# Tuning a helical minibinder against a STAS/SEC14 domain protein

The target is a STAS/SEC14 domain-containing protein from Flavobacteriaceae. Its binding site combines a largely hydrophobic helical surface with neighboring loops rich in polar and charged residues.

Target sequence: MSKKVDLEFGSVEFYDSFAVGVINEGVDLKSCENKYLLNTFENEYKNKPFGFISNRIHSYSVDPTVYKETSELKNLVAIAVVMSNPVQRLSVEIEKLFFDKPFEYFMDLEEAKNWIKTRVQ

Starting 92-residue binder: MSEIEEIFEEIDEEIEEIKEIIKYALKNKDYRKILKELLEIVEEFQEYEKKVEKEEEDEEKRKEAIKLLKQALKQIQRFLAYVLEQAKEKKQ

Backbone model:
Amino acid sequence: MSKKVDLEFGSVEFYDSFAVGVINEGVDLKSCENKYLLNTFENEYKNKPFGFISNRIHSYSVDPTVYKETSELKNLVAIAVVMSNPVQRLSVEIEKLFFDKPFEYFMDLEEAKNWIKTRVQ
Amino acid sequence: MSEIEEIFEEIDEEIEEIKEIIKYALKNKDYRKILKELLEIVEEFQEYEKKVEKEEEDEEKRKEAIKLLKQALKQIQRFLAYVLEQAKEKKQ
């Protein structure tokens, strides 16, 4: 059983040890949006280790420097990105440069979930 | 394979070729190398955008591809801005 939280710019579905986020079409995710997202993670997981899956089913942009802030959340142990289009890979490779923990991308959500579970064990 | 699919495949191959170069240059703070690679990518994406605009007849496919290319270019430009800022901090 999972819990879903709606945000102004997307939604997050919380599982026991990982969250799956979907950002709305056309959003420009910057520090303000990221801080709100991180606060949502902190409220749900407190100090429990967890992973985050970004399910990129919509086209949106992200300021890659937000991942420096994201890296400081100690109980976030890994990020997985699920891409729906190869062009998204360029953005994701740039983002990966800013996150100093395990960060991988996939074309399949179930593969991402399996990978994340190995990171949080 | 459509023109759009060929462009996206070229993008994927280019990313694979340069990602380790950029990662190494960033680690060694070789900002000139990073800027050079990123500016070349900017030029290529601008050419891809022009090619899609001119050659893809399917309006829906054309609009989606242009949107994706413009979003990728925005990410590249943000990274360029970051690298320039890092170069200014190192210089000072």
């Amino acid at each position: 059983m999972s819990k879903k939280v709606d945000l102004e710019f997307g939604s997050v579905e919380f599982y026991d040890s990982f969250a799956v986020g979907v950002i709305n079409e056309g959003v420009d995710l910057k520090s303000c949006e990221n801080k709100y997202l991180l606060n949502t993670f902190e409220n749900e997981y407190k100090n429990k280790p967890f992973g985050f899956i970004s399910n990129r089913i919509h086209s949106y942009s992200v300021d890659p420097t937000v991942y420096k802030e994201t890296s400081e959340l100690k109980n976030l142990v890994a990020i997985a990105v699920v891409m729906s289009n190869p062009v998204q890979r360029l953005s994701v490779e740039i983002e990966k440069l800013f996150f100093d923990k395990p960060f991988e991308y996939f074309m399949d959500l179930e593969e991402a979930k399996n990978w994340i579970k190995t990171r949080v064990q | 394979m459509s023109e759009i699919e060929e462009i996206f495949e070229e993008i994927d191959e280019e990313i694979e070729e340069i990602k380790e170069i950029i990662k190494y240059a960033l680690k060694n703070k070789d900002y000139r190398k990073i800027l050079k690679e990123l500016l070349e990518i900017v030029e290529e994406f601008q050419e891809y955008e022009k090619k899609v605009e001119k050659e893809e007849e399917d309006e829906e496919k054309r609009k989606e591809a242009i949107k994706l290319l413009k979003q990728a270019l925005k990410q590249i430009q943000r990274f360029l801005a970051y690298v320039l800022e890092q170069a200014k901090e190192k210089k000072q």

Structures and binding effects are all computed, and none has been checked by experiment.

Binder helix 1 lies along target V87, R89, L90 and L97, while helix 3 extends across the S59–P64 loop toward F98. Each trial is compared with the working design, the best sequence up to that point.

## Trial 1: L68V

L68V is computed to be unfavorable. Binder L68 rests against target N85 and V87, and valine offers less reach. The variant has no reliable docking arrangement, so its contacts cannot be read. Leucine stays.

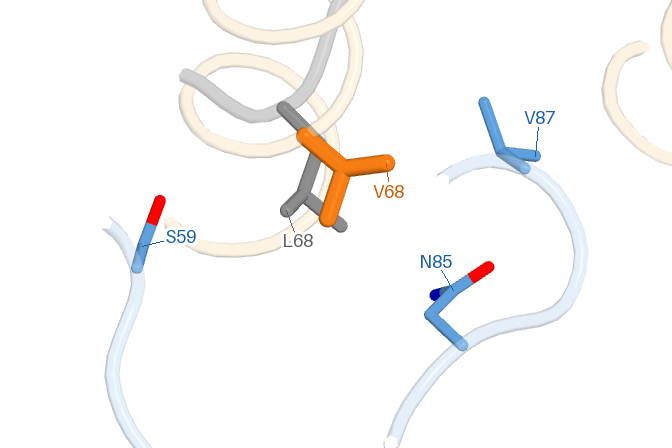
L68V near target S59, N85 and V87, with the old side chain gray, the new one orange and target residues blue. Dashes in these pictures mark polar contacts in a single prediction; the discussion ignores those that don't recur across predictions.

## Trial 2: R78Q

Predicted affinity is lower with R78Q. Binder R78 forms a salt bridge with target D28, hydrogen bonds to the V62 backbone and lies against D63 and P64. Neutral glutamine may hold these loops less well, though the modelled complex is too uncertain to tell. Arginine remains.

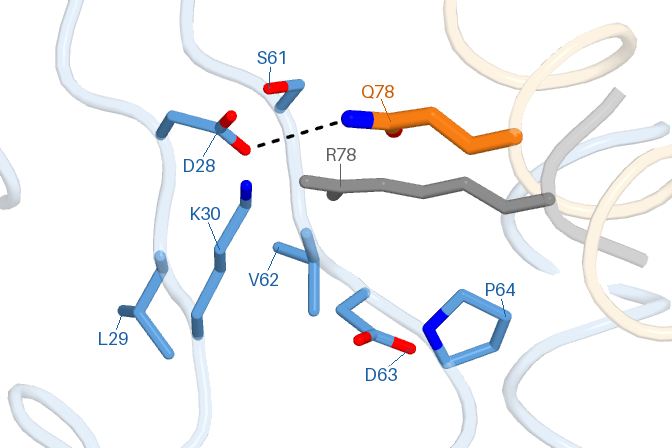
R78Q beside target D28, K30 and the S61–P64 stretch.

## Trial 3: Q75T

Q75T is predicted to boost binding. Threonine preserves glutamine's hydrogen bond to the target V62 backbone and its contact with S91, while trading packing against V62 for P64 and I94. Binder Q71 also gains a hydrogen bond to the target S59 backbone, although binder Y82 loses one to target K68. A compact polar side chain seems to fit well between loop and helix. T75 joins the working design.

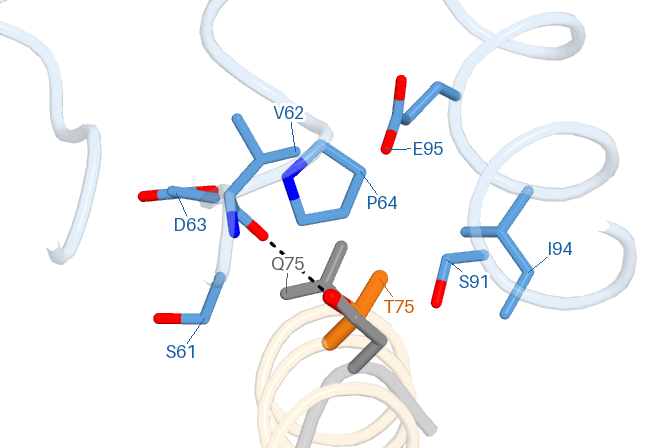
Q75T among target V62, P64, S91 and I94.

## Trial 4: L68V

With T75 present, L68V is again inferior by the score. Valine touches target N85 and V87, whereas leucine here touches only V87, but binder Q71 loses its hydrogen bond and packing with target S59. The cost may therefore be indirect. L68 is retained.

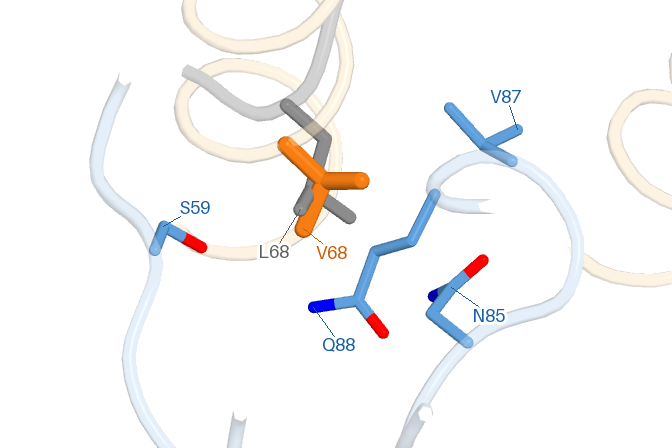
L68V next to target S59, N85, V87 and Q88.

## Trial 5: Q71N

The modelled interaction gets stronger with Q71N. Glutamine hydrogen bonds to the backbone of target S59; asparagine bonds to the serine itself and stays against Y60 and S61. Binder L68 picks up target N85 and Q88, while T75 lets go of I94. The shorter amide plausibly suits the distance to this polar loop, and N71 is carried forward.

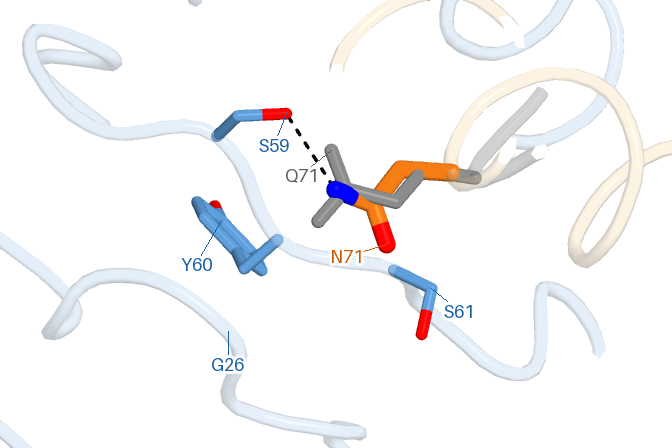
Q71N facing target S59, Y60 and S61.

## Trial 6: A72T

A72T is computed to be favorable. Binder A72 only grazes target V87 and S91, whereas threonine settles against L90. Its extra bulk probably fills space that alanine leaves open. The working design takes T72.

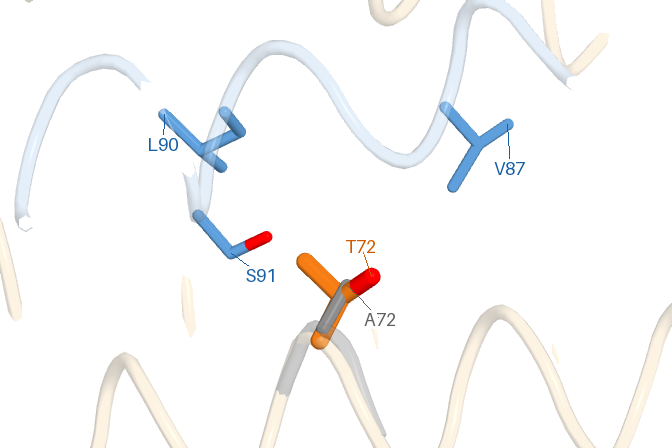
A72T near target V87, L90 and S91.

## Trial 7: F79K

Predicted affinity is far lower with F79K. Binder F79 covers a hydrophobic patch formed by target I94, L97 and F98. Lysine yields no dependable model of the complex, likely because it swaps a broad nonpolar ring for a charge that is costly to bury. F79 stays.

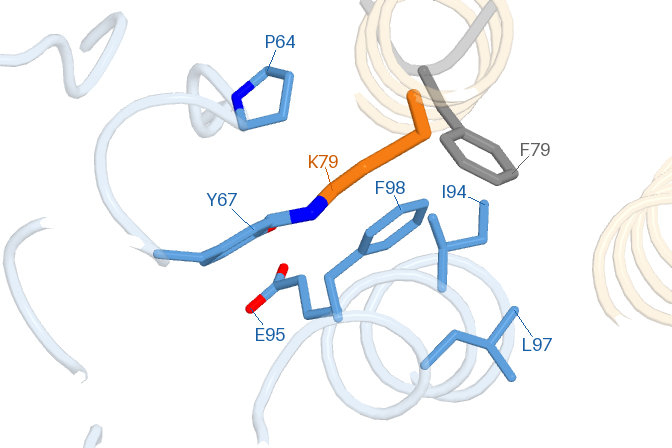
F79K at target I94, L97 and F98.

## Trial 8: T75F

T75F is predicted to diminish binding sharply. Phenylalanine meets target S91 and E95 but gives up the V62 backbone hydrogen bond and the P64 contact. The whole binder shifts: its I34 and E37 reach target L97, its F8 leaves N85 and V87, and its D12 loses the salt bridge to R89. The ring appears too bulky here, so threonine is kept.

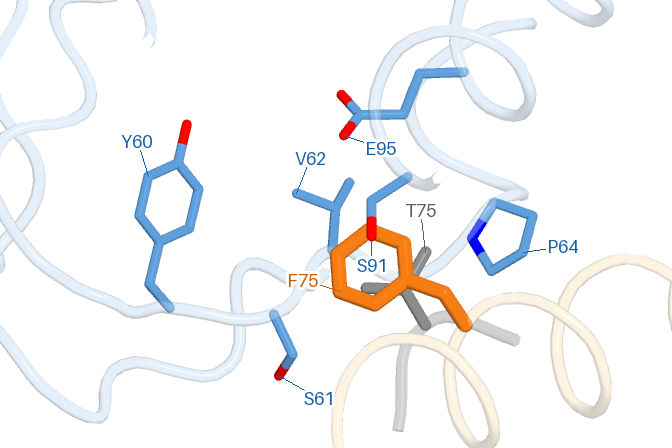
T75F among target V62, P64, S91 and E95.

## Trial 9: F79M

The modelled interaction gets weaker with F79M. Methionine still contacts target I94 and F98 but misses L97. New contacts from binder T75 to I94 and R78 to P64 do not compensate. The milder penalty than with lysine suggests that hydrophobicity helps, but that the patch prefers a ring's breadth. Phenylalanine remains.

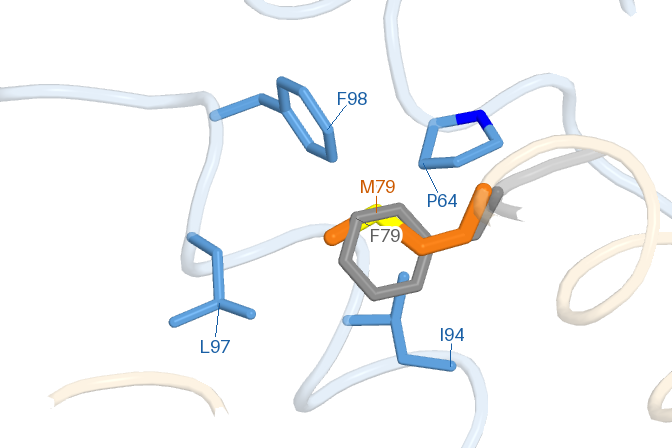
F79M against target P64, I94, L97 and F98.

## Trial 10: Y82P

Y82P is far inferior by the score. Binder Y82 lies against target T65, K68 and F98 and hydrogen bonds to K68. Proline removes that reach and lacks the backbone NH that a helix needs. Either could explain why the variant finds no convincing placement, and it is discarded.

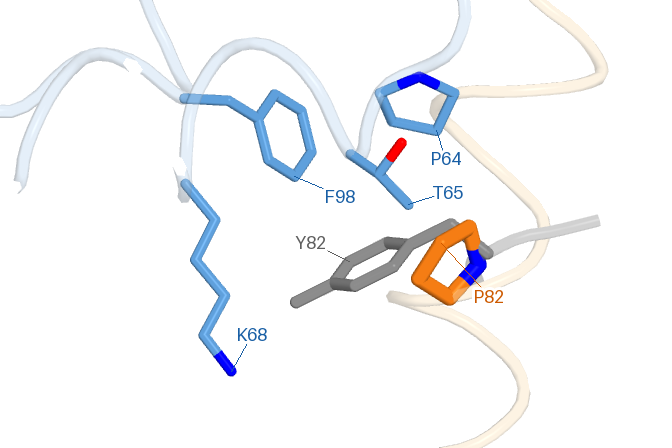
Y82P near target T65, K68 and F98.

## Trial 11: F8L

F8L is computed to be unfavorable. Leucine touches the same target residues as phenylalanine, N85 and V87. Elsewhere, binder I76 gains target I94 and T72 loses L90. These contacts offer no clear explanation, though leucine may simply cover less surface. F8 is retained.

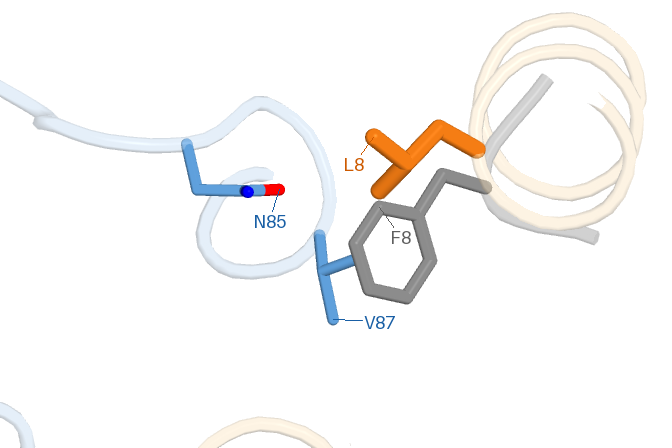
F8L beside target N85 and V87.

## Trial 12: K19F+R78H

Predicted affinity is higher with K19F+R78H. Binder K19 forms a salt bridge with target E93 but sits near positively charged R89. Phenylalanine gives up both charge interactions and spreads across L90, E93, I94 and L97.

Binder R78 has a similar conflict, pairing with target D28 while close to K30. Histidine, probably mostly neutral, hydrogen bonds to D28 and nestles against K30, V62, D63 and P64. Better packing and reduced repulsion may outweigh the lost salt bridges, including one from binder K67 to target E25. Both substitutions enter the working design, and neither can be credited alone.

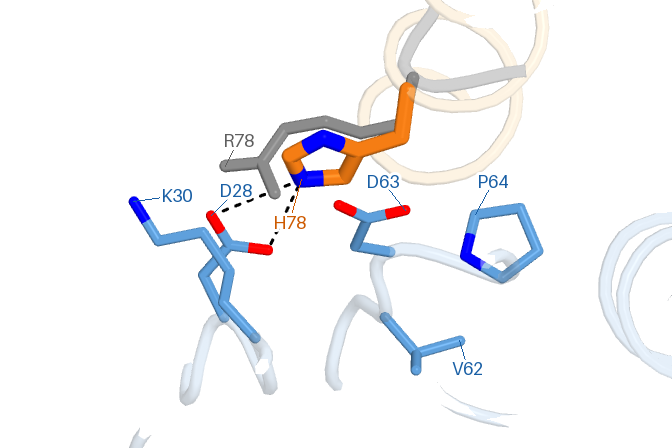
R78H among target D28, K30, V62, D63 and P64.

## Trial 13: T75W

The modelled interaction gets much weaker with T75W. Tryptophan keeps the hydrogen bond to the target V62 backbone, adds bonds to S61 and E95, and contacts V62, P64, S91 and I94. However, binder F19, F45 and I76 all lose target L90. As with phenylalanine, local bulk seems to disrupt the wider interface. T75 stays.

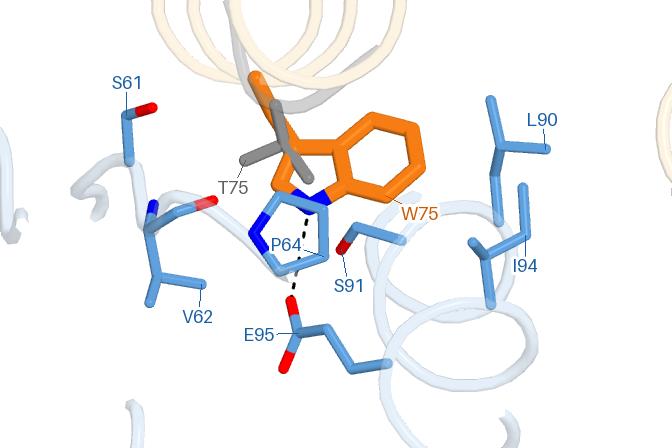
T75W with target S61, V62, L90, I94 and E95.

## Trial 14: H78Q+Y82F

H78Q+Y82F is predicted to diminish binding. Glutamine retains only target D63, losing histidine's hydrogen bond to D28 and its packing with K30, V62 and P64. F82 touches target T65 and F98 just as tyrosine does. The contacts point toward position 78, but the effects are not separated, and neither substitution is kept.

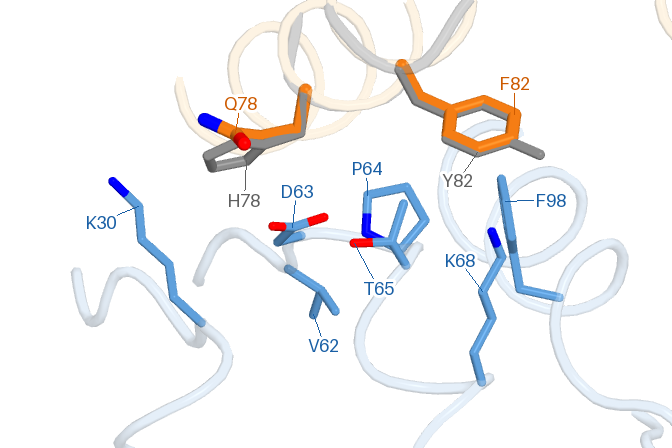
H78Q+Y82F near target K30, D63, T65 and F98.

## Trial 15: K91E

K91E leaves predicted affinity about the same. Neither side chain at binder position 91 makes lasting contact with the target, which probably explains why a charge reversal matters so little. The working design keeps lysine.

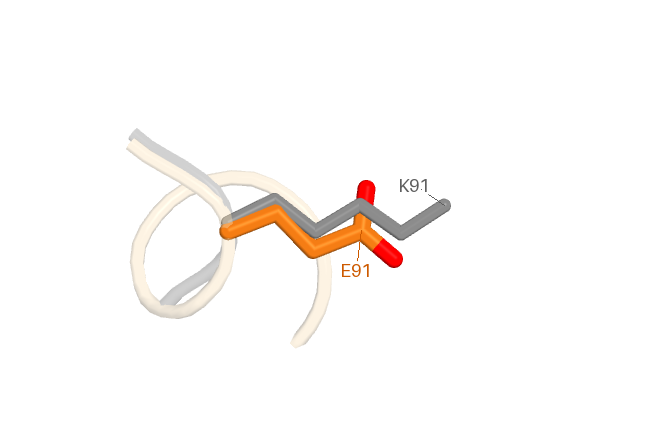
K91E, with no target residue close enough to draw.

## Trial 16: L68T+H78K

L68T+H78K is inferior by the score. Threonine holds target V87 but loses N85. Lysine forms a salt bridge with target D28 and contacts V62 and D63, yet leaves K30 and P64. Restoring the salt bridge does not rescue the pair, perhaps because both positions lose packing. Both are dropped.

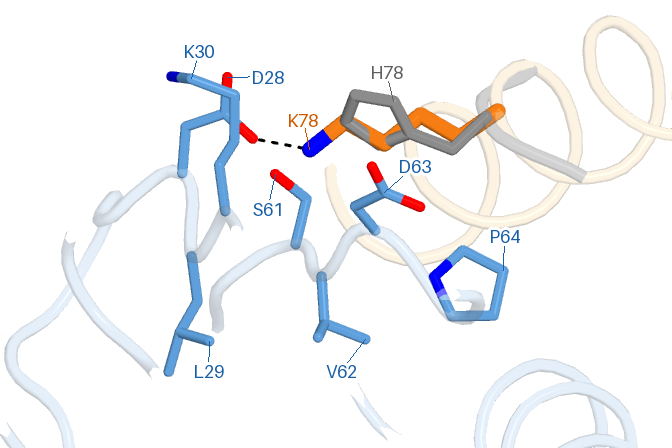
H78K beside target D28, K30 and V62–P64.

## Trial 17: L68V+H78Q

The modelled interaction gets weaker with L68V+H78Q. Valine preserves the contacts with target N85 and V87, while glutamine again touches only D63, and binder K74 leaves target D28. Since L68V is computed to be unfavorable alone in earlier designs, either substitution could contribute. Neither is adopted.

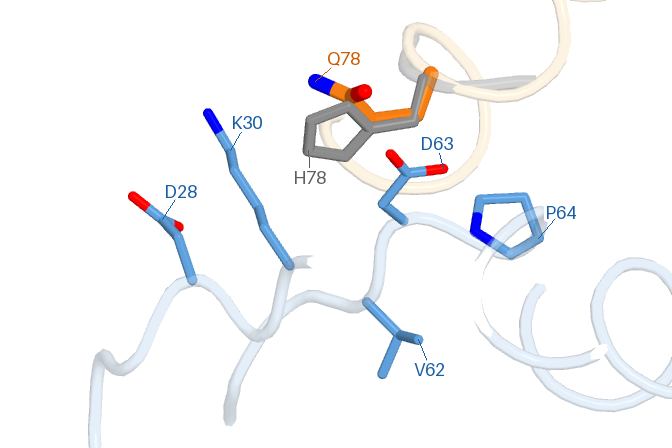
H78Q near target D28, K30, V62, D63 and P64.

## The resulting design

The best design, from trial 12, carries K19F+Q71N+A72T+Q75T+R78H. Its predicted affinity is far higher than the starting binder's, and its interface is modelled with confidence.

Final sequence: MSEIEEIFEEIDEEIEEIFEIIKYALKNKDYRKILKELLEIVEEFQEYEKKVEKEEEDEEKRKEAIKLLKNTLKTIQHFLAYVLEQAKEKKQ

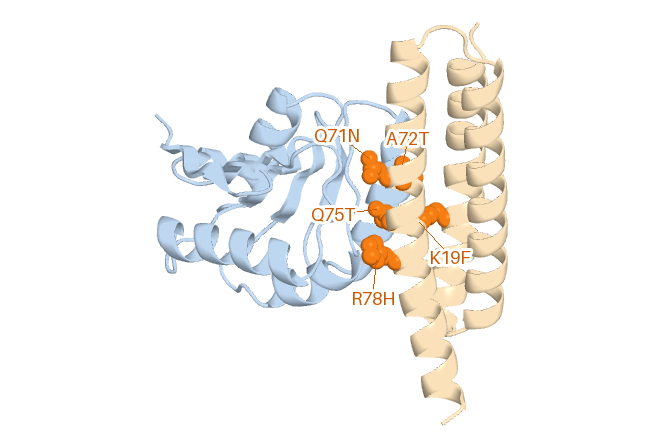
The whole final complex, with the target pale blue, the binder pale orange and side chains that differ from the start as orange spheres.

## What this target wants from a binder

The predictions favor broad nonpolar coverage of target L90, I94, L97 and F98. Binder F79 is central, with F19, T72 and Y82 around it. At target N85 and V87, F8 and L68 fare better than the smaller replacements tried. Binder D12 and E16 pair with target R89, though neither is varied.

Along the target loops, the models favor compact hydrogen-bonding side chains: binder N71 for S59, T75 for the V62 backbone and H78 for D28. Support for H78 and F19 comes from their joint introduction.

The predictions argue against aromatic bulk at binder position 75, lysine or methionine at 79, glutamine at 78 and proline at 82. Above all, they disfavor gaining local contacts at the expense of the packing around target L90.